How does a nanobody grip a largely helical surface where hydrophobic side chains lie among acidic, basic and polar ones? It must cover the greasy parts without stripping water from charges that it leaves unpaired. This is the problem posed by a site on the N-terminal Ras-GEF domain of Ras guanine nucleotide exchange factor R from Dictyostelium discoideum.

Target sequence: GRYVPKAGTLNKLISALTQDNKHDISRYTKTFLLTYQSFTNPWKLMEKLIQRYNVPLDEKPDVRATTQLRVVSFMQTWIERNFNDFDDQLIGQLKEFRTRLLMDNNNDLAVILGGLIKKKE

Starting nanobody: ELQLVESGGGLVQAGGSLTVSCAASGFNSITLLEHWSRQAPGKERELVATISSKGKINYADTVKGRFTISRDNAKNTLYLQMNSLKPEDTAMYYCARFVYRGILKEYWGQGTQVTVSG

Computed backbone of the complex, before any changes:
């Protein structure tokens, strides 16, 4: 059957992927990536991941740090397992996001993302 | 594969102290962030303390001043020293580590139970 989630439902799924309350996050991520195009698209997924990376400024530093690490870890799995989802425009968005990581002093994450893009290009 | 094993949990009286530890074994890798988290029955897991690769430390407000996170790089072991324990600190305590070795991944231990009797 067809499932067209509400915008809030997609936000909740992305939050679950980037929270620390899941022991089986690897399996959850794999299942999500196999099924997400039945109810959304790669462009929308990227938009929501970047929004999740933009943790509110009043959030505690350790919650911000762990959330941002989990967003990049999800993007890494997405690039590794489903690179066919990435057209030229979406690859451009990945490169812009890498620049954002550098501007935020997340240099190790920027290096990780940069290496993944190079490996797949 | 990297394995994290917590130990040192147990039953302790309110006001007492306990140190839990987390020994890491497995392949050599780059650690970005280590943390202790806890989960009480029926509650969501919560961050307790973090230590970054650069040594920056943060604590949850509920444990600040009572708990101390530290690591011994030679033993590849993370510690949580818990003083002035309260019944509210009763939980399963988990260590976790964000690690990069060709892939960025978060590894979790199985947990160690801390029970504080009032």
């Amino acid at each position: 059957g067809r499932y067209v989630p509400k915008a809030g439902t997609l936000n909740k799924l992305i939050s679950a992927l980037t929270q620390d309350n899941k022991h089986d996050i690897s399996r959850y991520t794999k299942t999500f990536l196999l099924t997400y195009q039945s109810f959304t698209n790669p462009w929308k997924l990227m938009e929501k991941l970047i929004q999740r990376y933009n943790v509110p400024l009043d959030e505690k530093p350790d919650v911000r740090a762990t959330t941002q690490l989990r967003v990049v870890s999800f993007m890494q799995t997405w690039i590794e397992r489903n690179f066919n989802d990435f057209d030229d425009q979406l690859i451009g968005q990945l490169k812009e996001f890498r620049t954002r990581l550098l501007m935020d002093n997340n240099n190790d994450l920027a290096v990780i993302l940069g290496g993944l893009i190079k490996k797949k290009e | 594969e990297l394995q994290l094993v917590e130990s040192g949990g147990g039953l302790v009286q309110a006001g007492g102290s306990l140190t839990v530890s987390c020994a890491a074994s497995g392949f050599n890798s780059i650690t970005l962030l280590e943390h202790w988290s806890r989960q009480a029955p029926g509650k969501e897991r919560e961050l307790v303390a973090t230590i970054s690769s650069k040594g920056k430390i943060n604590y949850a407000d509920t444990v600040k001043g009572r708990f101390t996170i530290s690591r011994d790089n030679a033993k590849n072991t993370l510690y949580l020293q818990m003083n002035s324990l309260k019944p509210e600190d009763t939980a399963m305590y988990y260590c976790a580590r964000f690690v990069y070795r060709g892939i960025l991944k978060e590894y979790w231990g199985q947990g160690t139970q801390v029970t504080v009797s009032g």

All structures and binding outcomes here are computational estimates, and none has been measured. Numbering runs sequentially along each chain and follows no antibody scheme. Each step makes replacements in the best nanobody so far, called the incumbent.

## Step 1

What do F98->H, L104->S and K105->R do to CDR3?

Result: The variant is expected to be a far weaker binder, so the starting design stays. Originally, F98 rests against target T66, L69 and R70, L104 covers target L69, V72, S73 and I112, and K105 has no lasting partner. The variant cannot be placed reliably. Making two hydrophobic contacts polar is a plausible cause, though their effects are not separated.

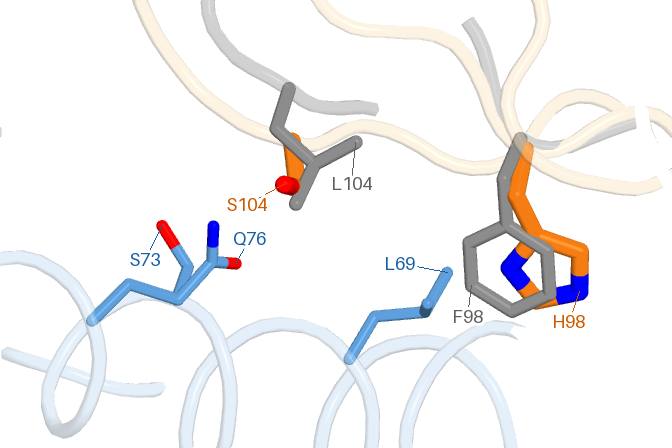
L104->S and F98->H near target L69, S73 and Q76, with the old binder overlaid on the new pose, old side chains gray, new ones orange and target residues blue. Dashes in these pictures mark polar contacts in a single prediction; the discussion ignores those that don't recur across predictions.

## Step 2

How do two acidic replacements, L32->D in CDR1 and F98->E, fare?

Result: A far weaker binder is expected, and neither is kept. Binder L32 lies against target L69 and D108, sharing the leucine with F98. No dependable pose emerges afterwards. Carboxylates probably suit that leucine poorly, and the new aspartate may repel target D108.

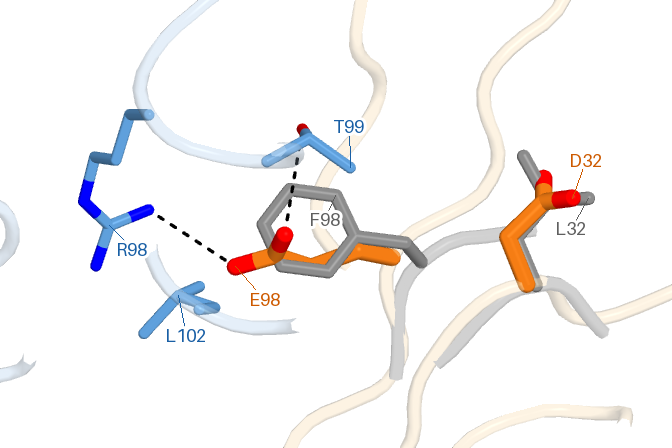
F98->E and L32->D with target R98, T99 and L102, the old binder overlaid on the new pose.

## Step 3

What follows from F98->L together with N28->T and I30->R in CDR1?

Result: This too is expected to be a far weaker binder, and the incumbent stands. Neither CDR1 residue has a steady contact to lose, and the new pose is uncertain. Suspicion falls on position 98, where leucine may not fill the space of a ring.

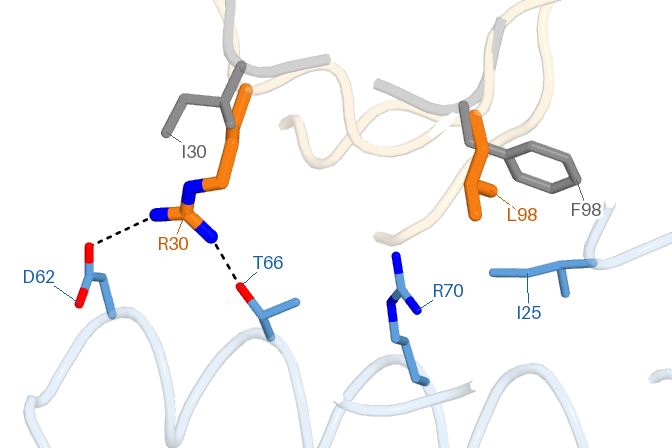
F98->L and I30->R with target I25, D62, T66 and R70, the old binder overlaid on the new pose.

## Step 4

What is the effect of T31->I in CDR1 with I103->G and K105->T in CDR3?

Result: Predicted binding is about the same, and the incumbent remains. Positions 31 and 105 make no steady contact before or after. Glycine only grazes target Q76, against which I103 rests, and binder L104 loses a backbone hydrogen bond to target S73. The isoleucine apparently contributes little.

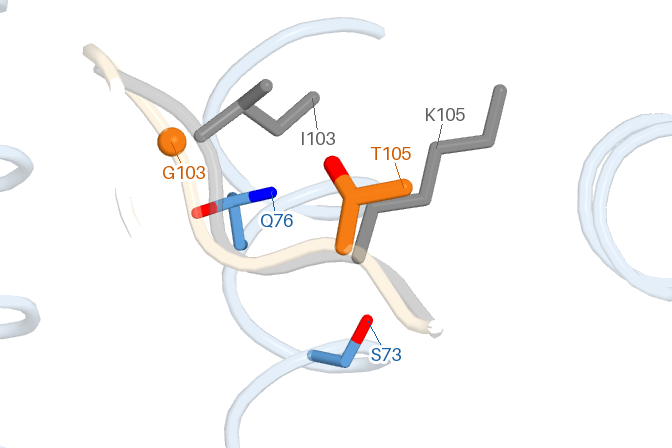
I103->G and K105->T with target S73 and Q76.

## Step 5

How does the nanobody respond to L33->Y in CDR1 and N58->V in CDR2?

Result: It is expected to be a slightly weaker binder, so both are dropped. Tyrosine adds target D62, A65 and T66 to the existing L69 contact, while valine stays against target D62. However, binder L32 leaves target L69, and L104 loses its hydrogen bond to target S73. The larger ring may gain contacts at its neighbours' expense.

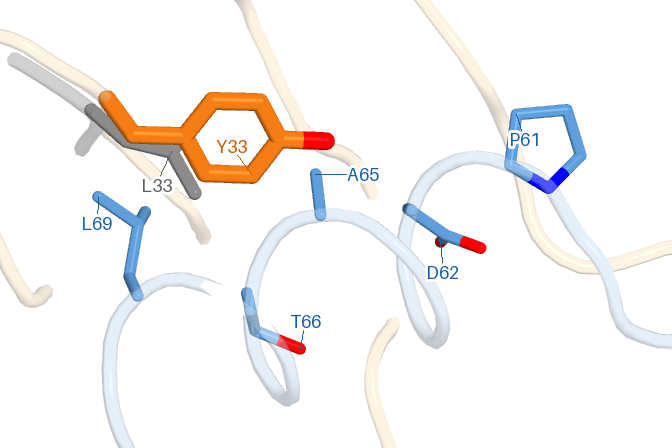
L33->Y with target D62, A65, T66 and L69.

## Step 6

What does N58->R do alone?

Result: The variant is expected to be a stronger binder and becomes the incumbent. Like asparagine, arginine touches target D62, a loop residue. Its positive charge plausibly suits that acid, although no salt bridge appears. Binder L33 gains target A65 and binder H35 gains target T66, while binder T50 leaves target D62 and L104 loses its hydrogen bond to target S73.

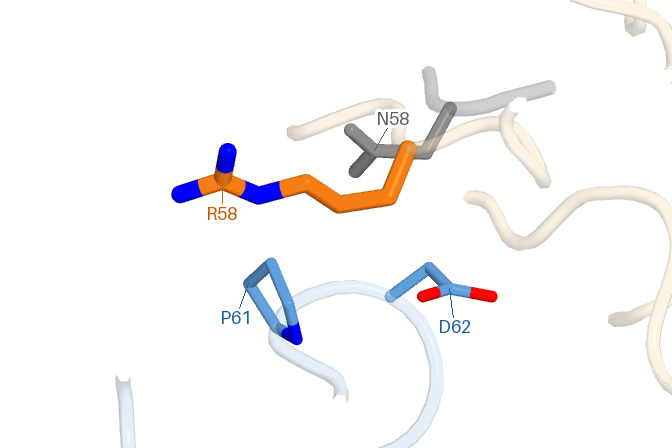
N58->R beside target P61 and D62.

## Step 7

What happens with S52->D and R58->N in CDR2?

Result: A weaker binder is expected, so R58 stays. Position 52 has no steady contact either way. Asparagine touches target P61 and D62, but binder L33 and H35 lose contacts around target A65 and T66. This fits a preference for arginine, though the added acid could also contribute.

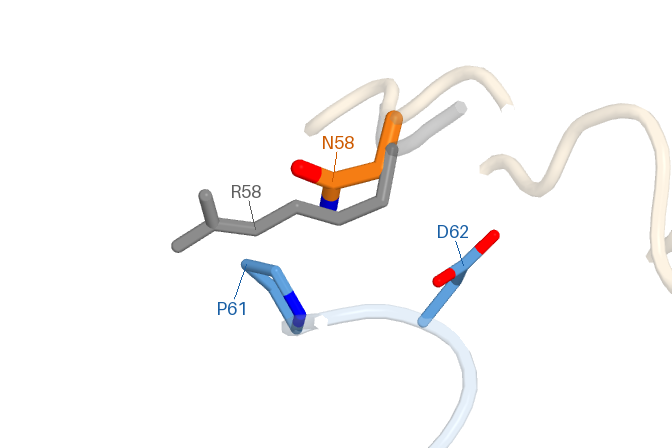
R58->N beside target P61 and D62.

## Step 8

How do N28->T and I30->R fare when combined with F98->W?

Result: The design is expected to be a comparable binder and is not adopted. T28 stays out of contact, while R30 forms a salt bridge with target D108. W98 keeps target L69 and R70 but trades T66 for S73. Since step 3 carries the same CDR1 replacements, position 98 seems to favor a large aromatic ring over leucine, although the designs also differ at 58.

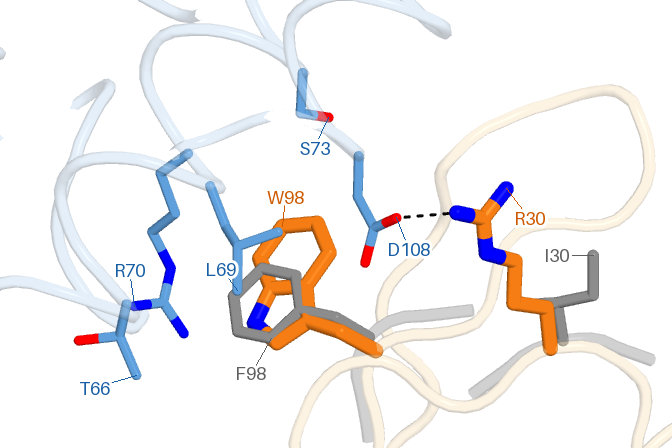
F98->W and I30->R with target T66, L69, R70, S73 and D108.

## Step 9

What comes of Y100->F and I103->W in CDR3?

Result: Together they are expected to give a stronger binder, the new incumbent. Position 100 keeps its contact with target I112, and tryptophan extends beyond target Q76 to E80. Broader coverage of that helix is a likely explanation, but removing the tyrosine hydroxyl may matter too.

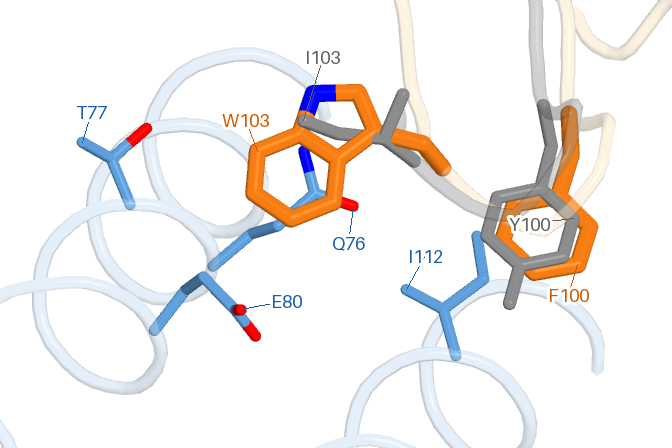
I103->W and Y100->F with target Q76, T77, E80 and I112.

## Step 10

Where do L32->M and R58->A lead?

Result: The variant is expected to be a weaker binder and is set aside. Methionine keeps target D108 but exchanges L69 for I112. Alanine touches target P61 and D62 without offering a charge. Either the lost leucine contact or the lost arginine could be responsible.

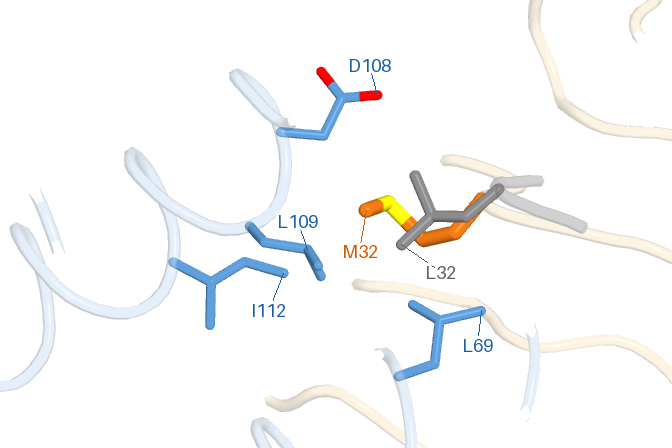
L32->M with target L69, D108, L109 and I112.

## Step 11

What does F100->W do by itself?

Result: Expected binding is essentially unchanged, and the incumbent holds. Tryptophan meets target I112 as phenylalanine does, while binder L104 loses touch with that residue. The larger ring may simply redistribute the packing.

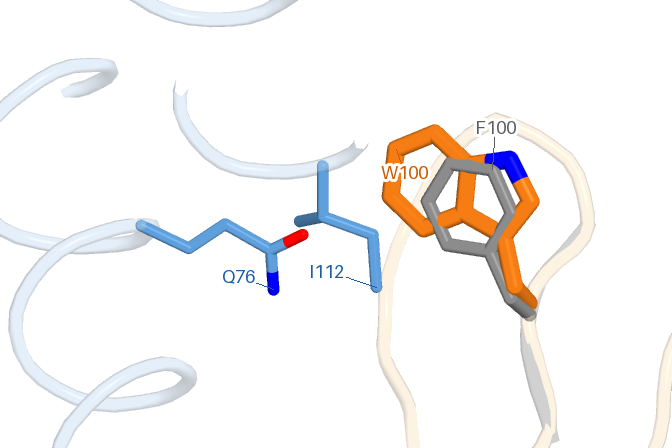
F100->W with target Q76 and I112.

## Step 12

What if F100->W comes with S29->G and I30->K in CDR1?

Result: A stronger binder is expected, and all three enter the incumbent. K30 makes a salt bridge with target D108, where isoleucine had no steady partner. G29 makes no lasting contact, W100 stays on target I112, and binder R58 leaves target D62. Since F100->W alone is neutral, the CDR1 replacements appear to matter. The bridge is an appealing explanation, but a similar one brings no net gain in step 8, so glycine's flexibility or the combination may count.

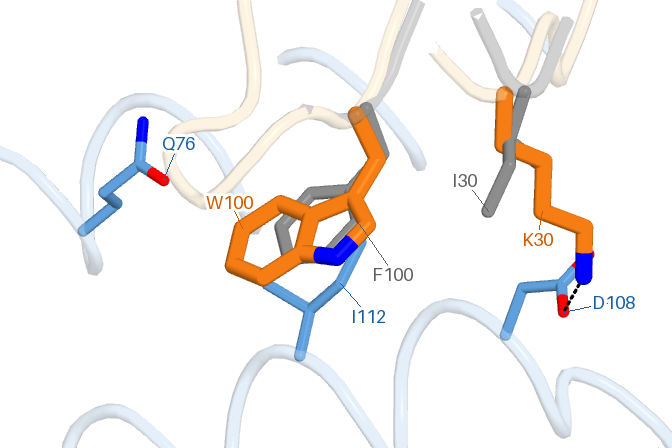
F100->W and I30->K with target Q76, D108 and I112.

## Step 13

How does E106->W in CDR3 affect the design?

Result: It is expected to be a far weaker binder, so E106 is retained. The glutamate forms a salt bridge with target R70, and with tryptophan no reliable pose is found. That charge pair probably helps anchor CDR3, though the added bulk could also interfere.

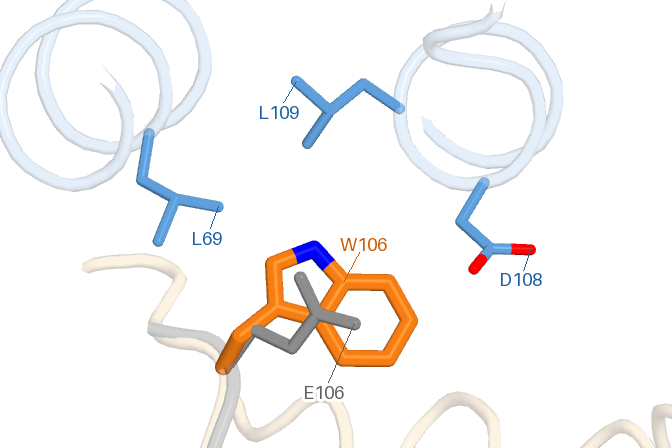
E106->W with target L69, D108 and L109, the old binder overlaid on the new pose.

## Step 14

What do the ring exchanges W100->Y and W103->H bring?

Result: An about equally strong binder is expected, leaving the incumbent in place. Tyrosine keeps target I112. Histidine lies against target Q76 and T77 and hydrogen bonds to T77 and E80, while the backbone of binder G102 bonds to target Q76. These polar contacts may compensate for the smaller ring.

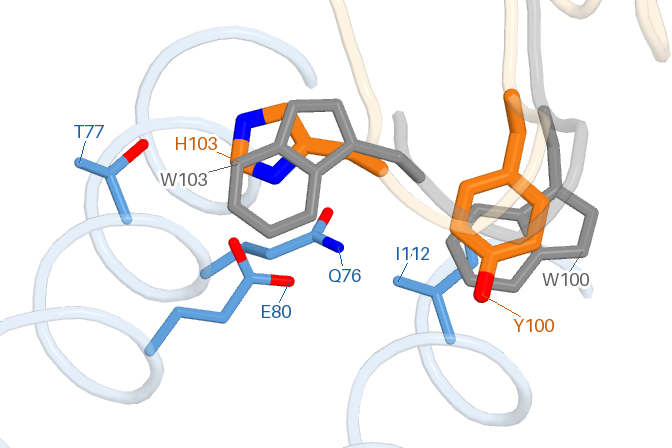
W103->H and W100->Y with target Q76, T77, E80 and I112.

## Step 15

What if W100->Y is paired with W103->I?

Result: This variant is expected to be a slightly weaker binder and is not kept. Tyrosine again meets target I112, but isoleucine reaches only target Q76. The design differs from step 14 only at position 103, suggesting a modest benefit from reaching target E80.

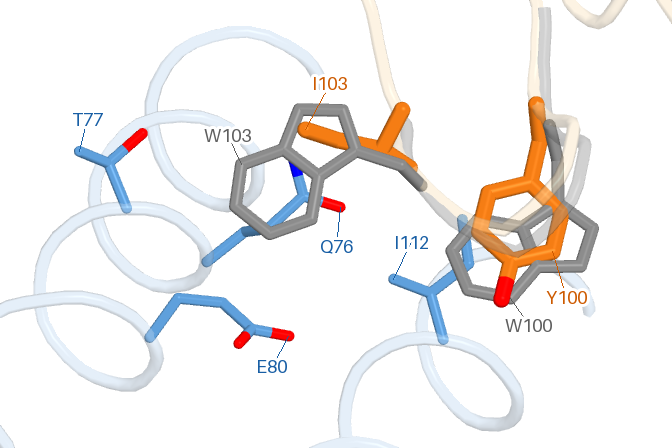
W103->I and W100->Y with target Q76, T77, E80 and I112.

## What the predictions favor

The best design is the incumbent from step 12, expected to be a far stronger binder than the start. It carries S29->G, I30->K, N58->R, Y100->W and I103->W.

Final sequence: ELQLVESGGGLVQAGGSLTVSCAASGFNGKTLLEHWSRQAPGKERELVATISSKGKIRYADTVKGRFTISRDNAKNTLYLQMNSLKPEDTAMYYCARFVWRGWLKEYWGQGTQVTVSG

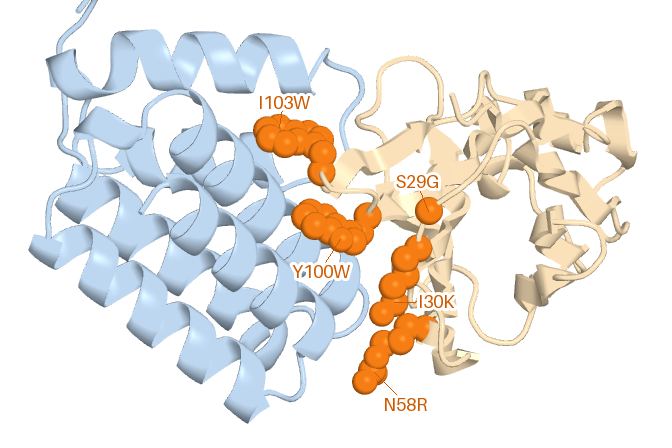
The final complex, with the target pale blue, the binder pale orange and side chains that differ from the start as orange spheres.

The predictions favor a hydrophobic centre around target L69, built from binder leucines 32, 33 and 104 and phenylalanine, or possibly tryptophan, at 98. Around it they favor complementary charges: glutamate at 106 for target R70, arginine at 58 near target D62 and, less certainly, lysine at 30 for target D108, alongside glycine at 29.

Position 100 accepts several aromatic rings against target I112, while 103 does best with tryptophan or histidine spanning target Q76 to E80. The modelled outcomes argue most strongly against exchanging E106 for a bulky uncharged residue and, on the evidence of combined replacements, against shrinking position 98 or putting polar or acidic side chains in the hydrophobic centre.